Scientist: The target is UPF0235 protein ENX16_02505, from a candidate division WOR-3 bacterium.

Its sequence is: MRITVRVKPNSRAEGITGNPDGSLTISVKAPPVAGAANEAVVSLLARFFQVPKSSIRLVRGGRSRLKVFEVGS

The starting minibinder is: DEHEEKELTKEVKRLYKKAKKKVKKLKGSKELRKRVEFYYWMFVNSKMSDKDRRFLLRAMKRLLEKVEKKSQ

Computed backbone of the complex, before any changes:
């Protein structure tokens, strides 16, 4: 399942919110460094959907706050 | 197939109502409540293949199992 994610780094608390366009806004405590924020999002998605981290891939937008993840297979 | 989509929609709605009711009774269940609402929101507001819809259905079932364990 492909999910468009808008990442908010440096957040006080972790969170997931749905947007009207079908994308997610994901807040992470990690700093706005692509590797750290991406890893935090992967961990949150894995916990949220109850799937292994290995089933989650960043498909697009590695340096952008707007990203596409593949979740599950 | 529209018939299969309607059946999947009915099942997700049934599980959503069940999970929502059980999570409402759990103390400290704010995160679980948000997950229940969010899974349902995705199902309703996202264009999904049948494969993706079945993925969300399984996720809802797993969540319900966790909620039932915590209520015991």
């Amino acid at each position: 399942m492909r999910i468009t994610v808008r990442v908010k780094p440096n957040s006080r608390a972790e969170g997931i919110t749905g947007n009207p366009d079908g994308s997610l806004t994901i807040s992470v405590k990690a700093p706005p460094v692509a590797g750290a924020a991406n890893e935090a999002v992967v961990s949150l998605l894995a916990r949220f959907f109850q799937v292994p981290k290995s089933s989650i891939r960043l498909v697009r937008g590695g340096r952008s706050r707007l990203k596409v993840f593949e979740v599950g297979s | 197939d529209e018939h299969e989509e309607k059946e999947l929609t009915k099942e997700v709605k049934r599980l959503y109502k069940k999970a929502k009711k059980k999570v409402k009774k759990l103390k400290g269940s704010k995160e679980l409540r948000k997950r229940v609402e969010f899974y349902y929101w995705m199902f309703v507001n996202s264009k999904m293949s049948d494969k993706d819809r079945r993925f969300l259905l399984r996720a809802m079932k797993r969540l319900l199992e966790k909620v039932e364990k915590k209520s015991q």

Colleague: Every structure and effect on binding here is a prediction model's presumably sensible guess, and none is measured.

Scientist: What does Val23Leu, in the binder's first helix, do?

Colleague: It scores about level with the starting design, which remains the incumbent, our best so far. Leucine adds a little hydrophobic bulk, but neither version has a reliable placement on the target.

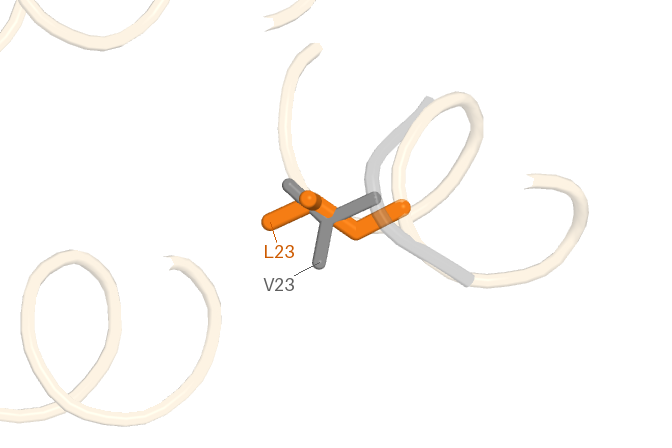
Val23Leu, with the old binder overlaid on the new pose, shows the old side chain in gray and the new in orange; target residues, blue in other close-ups, are too distant to appear. Each close-up shows one of several predicted models, with close polar atoms joined by dashes; some don't hold up in repeat predictions, and the text doesn't count them.

Scientist: And Asp52Glu, in the third helix?

Colleague: That design is less likely to bind, by the model, so Asp52 stays. The side chain lengthens and keeps its charge, but with the docking still uncertain, no contact explains the drop.

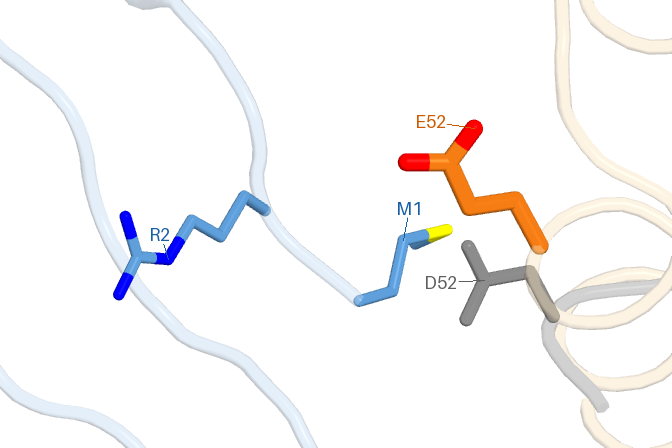
Asp52Glu is shown with target Met1 and Arg2.

Scientist: What about Glu31Met in the second helix with Phe55Gln in the third?

Colleague: The pair scores below the incumbent and is dropped. One site loses a charge and the other an aromatic ring. There is still no dependable interface to interpret.

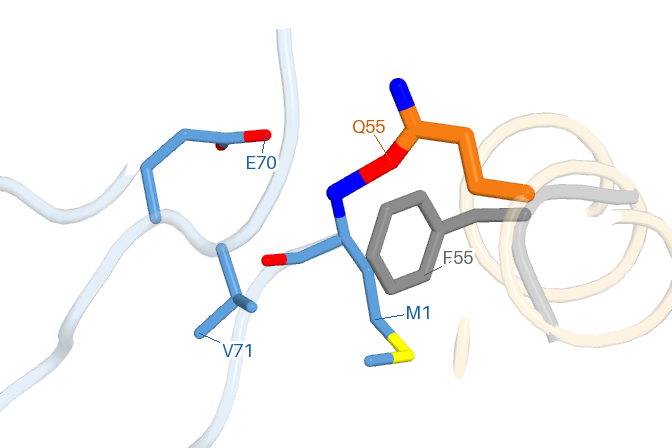
Phe55Gln appears with target Met1, Glu70 and Val71, the old binder overlaid on the new pose.

Scientist: How do Phe38Ile and Tyr39His, neighbors in the second helix, fare?

Colleague: This design is far more likely to bind, by the model, and becomes the incumbent. A defined interface appears: binder Ile38 rests against target Ile16 and Phe48, while binder His39 meets target Phe48 and Phe49. Both new side chains are smaller, which may let the helix settle onto this hydrophobic patch, though I can't divide the credit between them.

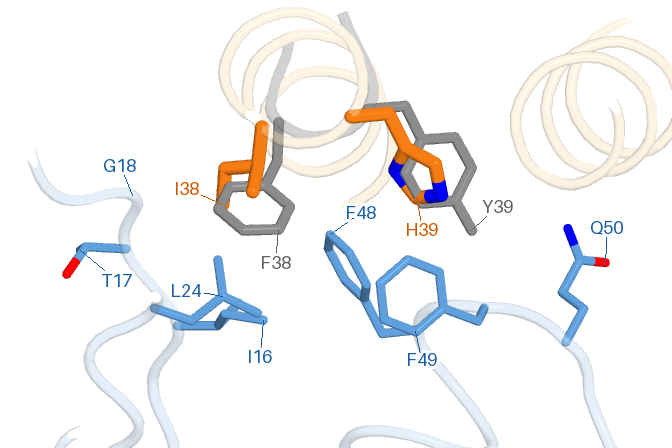
Phe38Ile and Tyr39His are shown among target residues including Ile16, Leu24, Phe48 and Phe49.

Scientist: From there, what happens with Phe55His and Leu56Trp in the third helix?

Colleague: They are expected to reduce affinity sharply, and neither is kept. In the incumbent, Phe55 touches target Met1, Phe49, Val51, Val71 and Gly72, and binder Leu56 also meets that methionine. The variant has no reliable placement. A more polar ring at 55, crowding at 56, or both could be responsible.

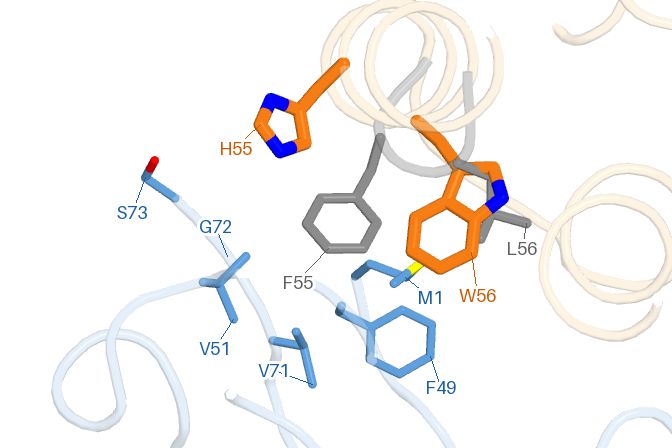
Phe55His and Leu56Trp appear with target residues including Met1, Phe49, Val51 and Val71.

Scientist: Suppose His39Asn is combined with Phe55Ile?

Colleague: That design is predicted to bind much more weakly, so the incumbent stands. Binder Asn39 still touches target Phe49, but swaps packing against Phe48 for a hydrogen bond to its backbone. Binder Ile55 reaches only target Met1, suggesting that it can't cover the ring's surface. Elsewhere, binder Arg35 and Arg58 lose their bonds to the target backbone. Target Arg47 gains a salt bridge with binder Glu31, but also sits near the like charge of binder Arg35.

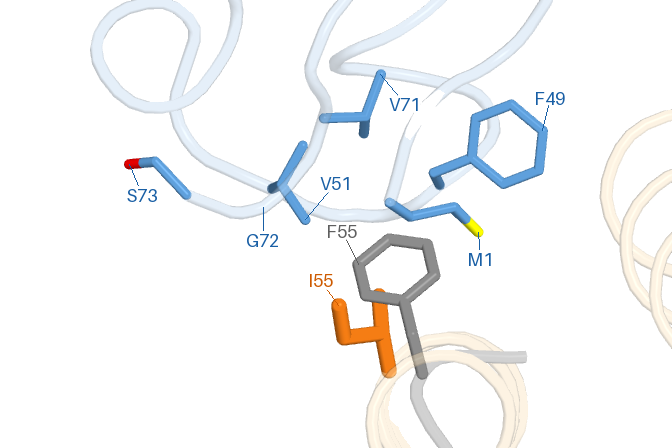
Phe55Ile is shown with target residues including Met1, Phe49, Val51 and Val71.

Scientist: What does Lys47Ala do in the loop after the second helix?

Colleague: It scores above the incumbent and is carried forward. Neither lysine nor alanine keeps up any contact with the target, so the interface doesn't explain why removing this long, charged side chain helps.

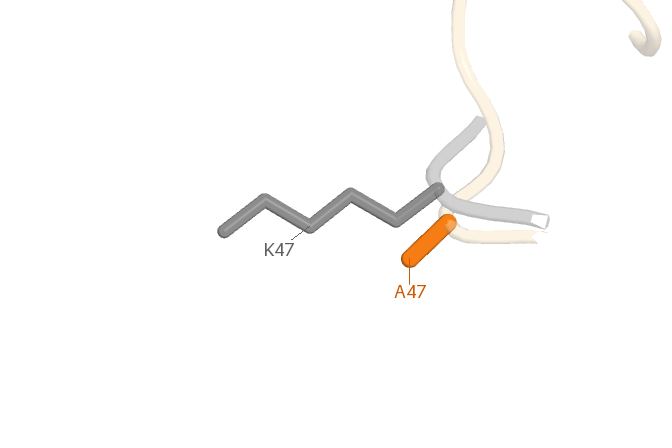
Lys47Ala is shown with no target residue near enough to draw.

Scientist: And Ser46Ile, at the end of the second helix, with Lys51Arg in the third?

Colleague: Together they are expected to enhance affinity, and both are kept. Binder Ser46 hydrogen-bonds to the backbone of target Gly22, whereas isoleucine lies against target Met1 and Leu24. Binder Arg51 bonds to the backbone of target Ser73, where lysine has no lasting contact. Among other shifts, binder Trp41 moves from target Pro20 to Leu24. Broader hydrophobic coverage may help, but so may the arginine.

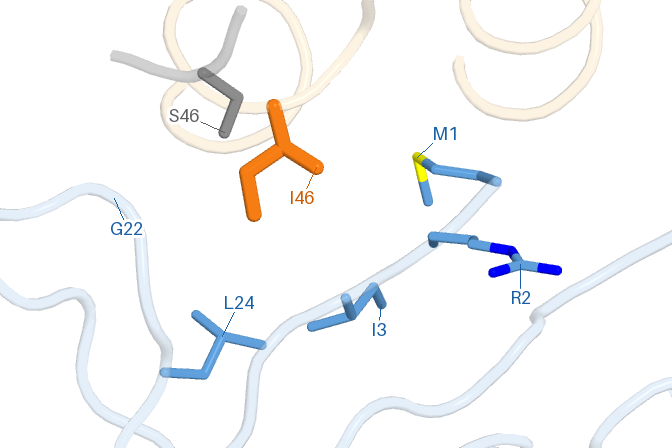
Ser46Ile appears with target Met1, Arg2, Ile3, Gly22 and Leu24.

Scientist: What if the second helix takes Ile38Met and Met42Ile?

Colleague: The result is predicted to bind more tightly and takes over as incumbent. Binder Met38 retains target Ile16 and Phe48 and adds Thr17. Binder Ile42 retains target Leu24 and Phe49, giving up Ile3 for Met1 and Phe48. Binder Leu56 also reaches target Phe49. Since the two residues simply trade places, the gain plausibly reflects a better fit of flexible methionine and branched isoleucine to the surface.

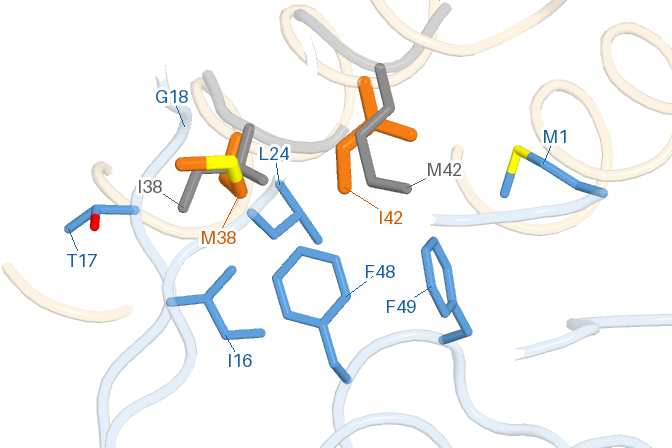
Ile38Met and Met42Ile are shown among target residues including Met1, Ile16, Thr17, Leu24, Phe48 and Phe49.

Scientist: How about Ile42Val with Arg62Tyr, the latter in the third helix?

Colleague: That scores far below the incumbent and is set aside. The shorter Val42 loses target Leu24 and Phe48. Binder Arg62 bonds to the backbone of target Phe49 and Gln50, while tyrosine touches and bonds to Gln50 alone. Thinner packing and lost backbone bonds could each contribute.

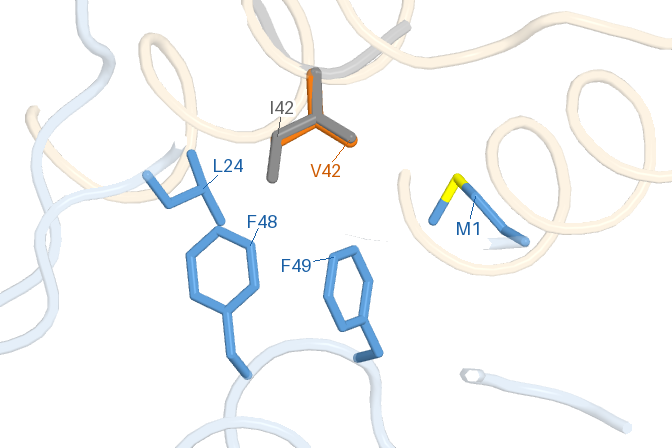
Ile42Val appears with target Met1, Leu24, Phe48 and Phe49.

Scientist: What does Ile46Pro do by itself?

Colleague: By the model, it makes binding far less likely, so Ile46 stays. In the incumbent, that isoleucine covers target Met1, Ile3 and Leu24; with proline, no convincing complex forms. Proline has less reach and lacks the backbone NH used in helical hydrogen bonds, so it may disturb both the packing and the helix end.

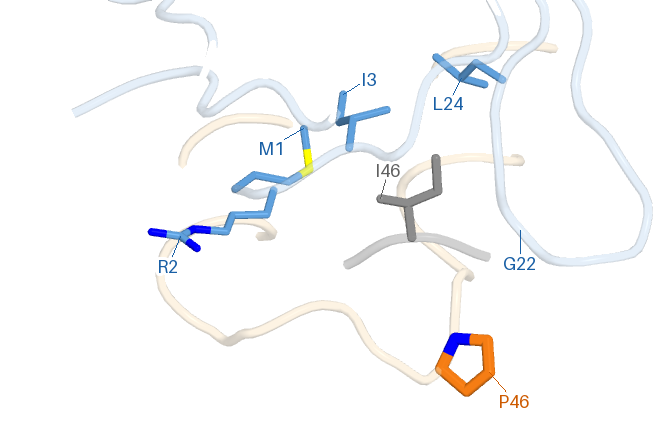
Ile46Pro, overlaid on the earlier pose, is shown with target residues including Met1, Ile3 and Leu24.

Scientist: And Phe55Ser alone?

Colleague: A large reduction in affinity is expected, and phenylalanine is retained. Small, polar serine replaces the ring that spans target Met1, Phe49, Val51, Val71 and Gly72, and the docking becomes uncertain. This isolates position 55 and supports reading it as a hydrophobic anchor.

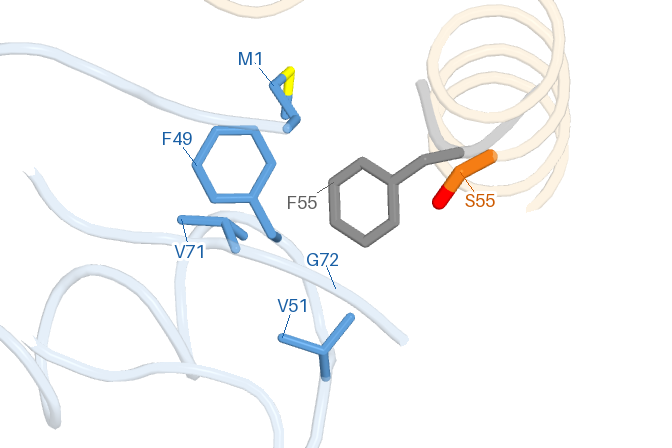
Phe55Ser is shown with target Met1, Phe49, Val51, Val71 and Gly72.

Scientist: What comes of pairing Asp52Glu with Arg62Trp?

Colleague: The design is predicted to bind far more weakly and is discarded. Glu52 touches target Met1 just as aspartate does. Trp62 still lies against target Gln50 but loses arginine's bonds to the Phe49 and Gln50 backbone. Arginine's flexible reach and hydrogen-bond donors probably suit those carbonyls better, although the glutamate may share the blame.

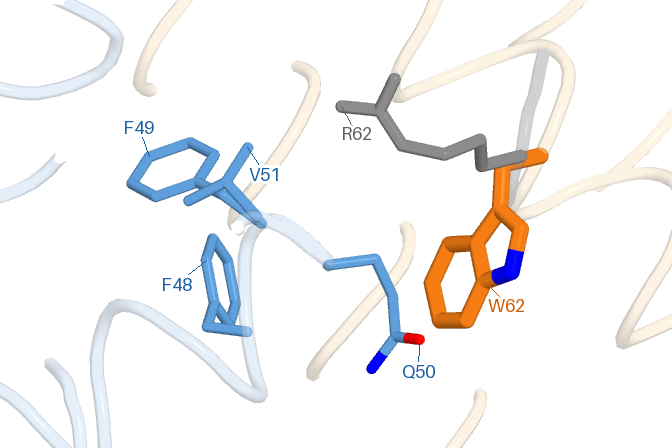
Arg62Trp appears with target Phe48, Phe49, Gln50 and Val51.

Scientist: Staying in the third helix, what about Asp52Leu and Ala59Thr?

Colleague: They score well below the incumbent, which keeps its place. Beforehand, binder Asp52 meets target Met1 and binder Ala59 just grazes target Phe49; afterward, the binder has no settled position. Branched threonine might crowd the interface or weaken the helix, or the lost charge might matter.

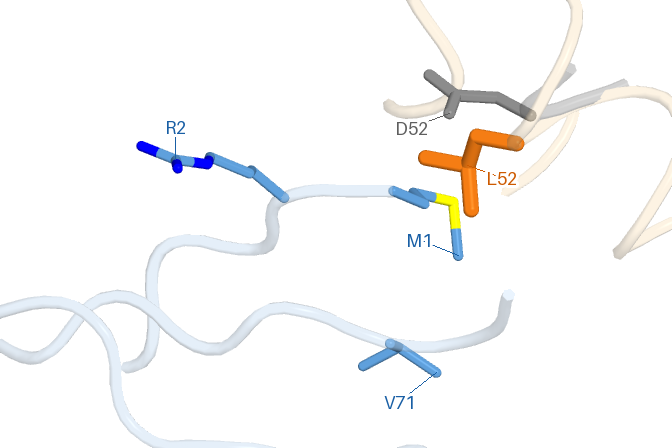
Asp52Leu, overlaid on the earlier pose, is shown with target Met1, Arg2 and Val71.

Scientist: What does reversing a charge in the second helix, with Arg35Glu, do?

Colleague: Expected affinity is about unchanged, and the incumbent stays. Binder Arg35 bonds to the backbone of target Arg47 and Phe48 and leans on Phe48. Glutamate preserves only the packing, while binder His39 picks up a bond to the target's Phe48 backbone. Either that compensates or the arginine's bonds contribute little.

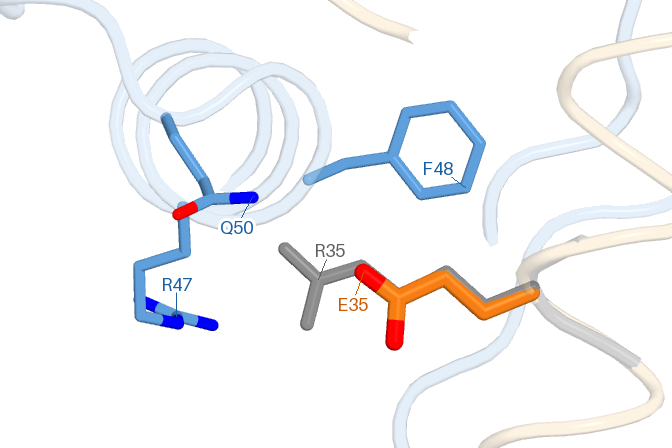
Arg35Glu is shown with target Arg47, Phe48 and Gln50.

Scientist: And Trp41Asn in the second helix, together with Asp52Trp?

Colleague: The model makes that design much less likely to bind, so it isn't adopted. The incumbent's Trp41 lies across target Gly18, Asn19, Gly22 and Leu24, and its Asp52 meets target Met1, but the variant can't be placed reliably. Glycines leave room for a broad ring to approach the backbone, a fit asparagine probably can't reproduce. Added bulk at 52 could also interfere.

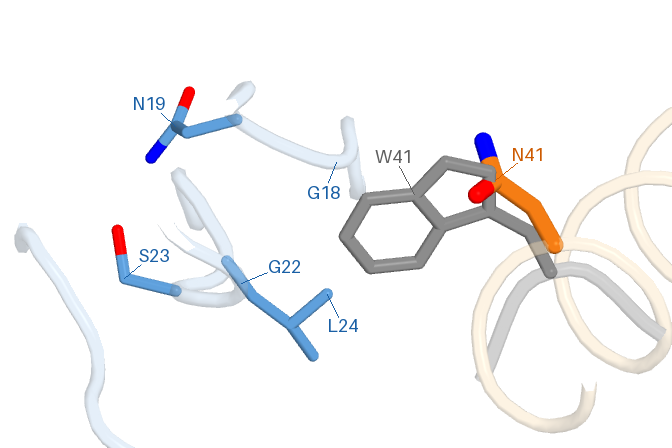
Trp41Asn, overlaid on the earlier pose, appears with target Gly18, Asn19, Gly22, Ser23 and Leu24.

Scientist: How do Leu56Phe and Leu63Ile in the third helix compare?

Colleague: Much weaker binding is predicted, and both leucines stay. Position 56 still meets target Met1 and Phe49, and position 63 still only brushes target Gln50, so their own contacts don't explain it. However, binder Ile42 loses target Met1, and binder Arg62 loses its bond to the target's Gln50 backbone, perhaps because the new shapes shift the helices.

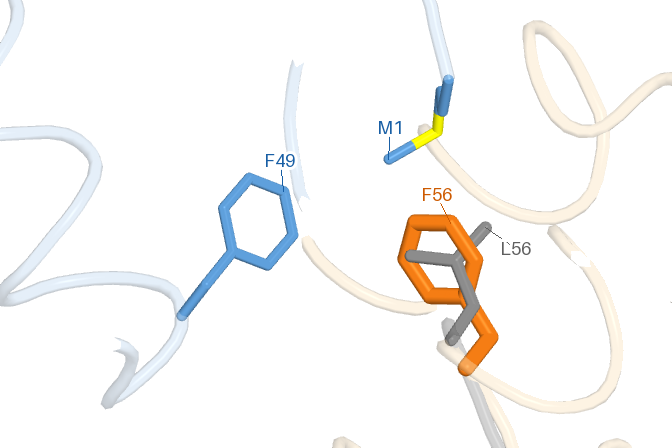
Leu56Phe is shown with target Met1 and Phe49.

Scientist: What about Asp52Glu with Ala59Ser?

Colleague: That combination is expected to reduce affinity and isn't kept. Glu52 maintains contact with target Met1, while Ser59 skims target Phe48 and Gln50 as well as Phe49. Binder His39 loses target Phe49, and binder Arg62 loses its bond to the target's Gln50 backbone. A hydroxyl may sit poorly beside those rings, but the two substitutions aren't separated here.

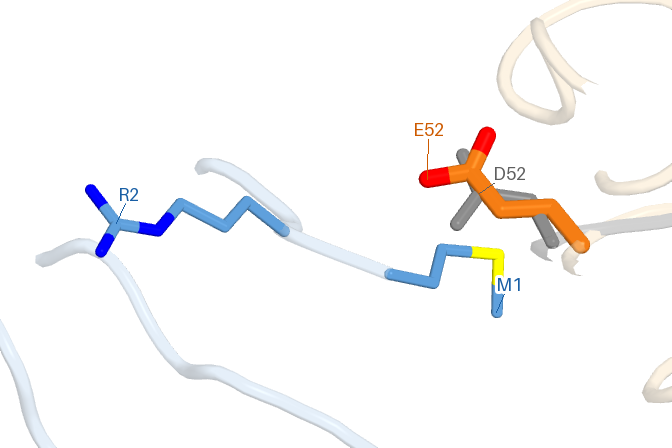
Asp52Glu appears with target Met1 and Arg2.

Scientist: And Arg35Ala?

Colleague: It scores roughly the same as the incumbent, which is retained. Alanine gives up the bonds to the backbone of target Arg47 and Phe48 and makes only glancing contact with Phe48. Taken with the glutamate result, this suggests those hydrogen bonds are dispensable.

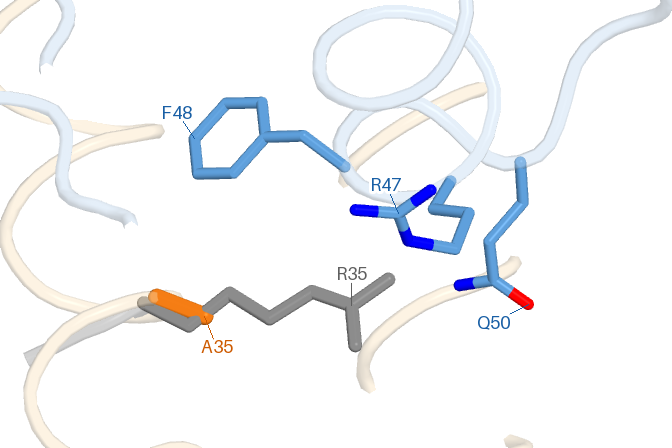
Arg35Ala is shown with target Arg47, Phe48 and Gln50.

Scientist: Which design comes out best overall?

Colleague: The one carrying Phe38Met, Tyr39His, Met42Ile, Ser46Ile, Lys47Ala and Lys51Arg. It scores far above the start, and its interface is predicted with confidence.

Its sequence is: DEHEEKELTKEVKRLYKKAKKKVKKLKGSKELRKRVEMHYWIFVNIAMSDRDRRFLLRAMKRLLEKVEKKSQ

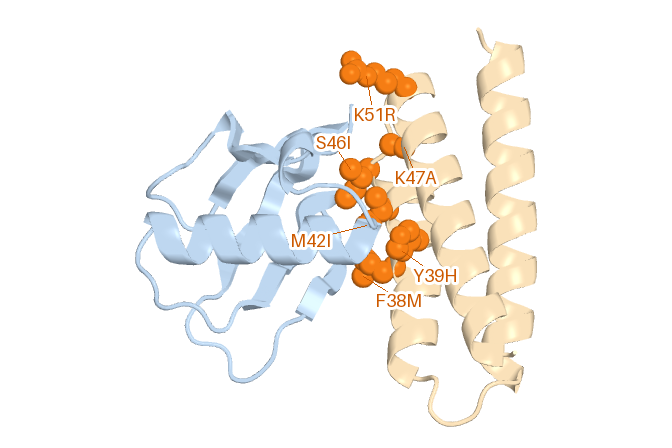
The whole final complex shows the target in pale blue and the binder in pale orange, with side chains that differ from the start as orange spheres.

Scientist: So what does this target want from a binder?

Colleague: The predictions favor two helices covering the hydrophobic surface around target Met1, Ile16, Leu24, Phe48 and Phe49. On the binder's second helix, that means flexible methionine at 38, compact histidine at 39, isoleucines at 42 and 46, and probably a broad ring at 41. On the third, they favor phenylalanine at 55, leucine at 56, short aspartate at 52, small alanine at 59, and arginine at 62 to reach the target backbone. Position 35 tolerates quite different side chains, and alanine is preferred over lysine in the loop at 47.

At the interface, the evidence is clearest for binder Ile46 and Phe55, since the other preferences come from paired substitutions. The predictions argue against proline at 46 and a small or polar residue at 55 and, more tentatively, against shrinking 41 or 42, enlarging 52, 56 or 59, or putting an aromatic ring at 62.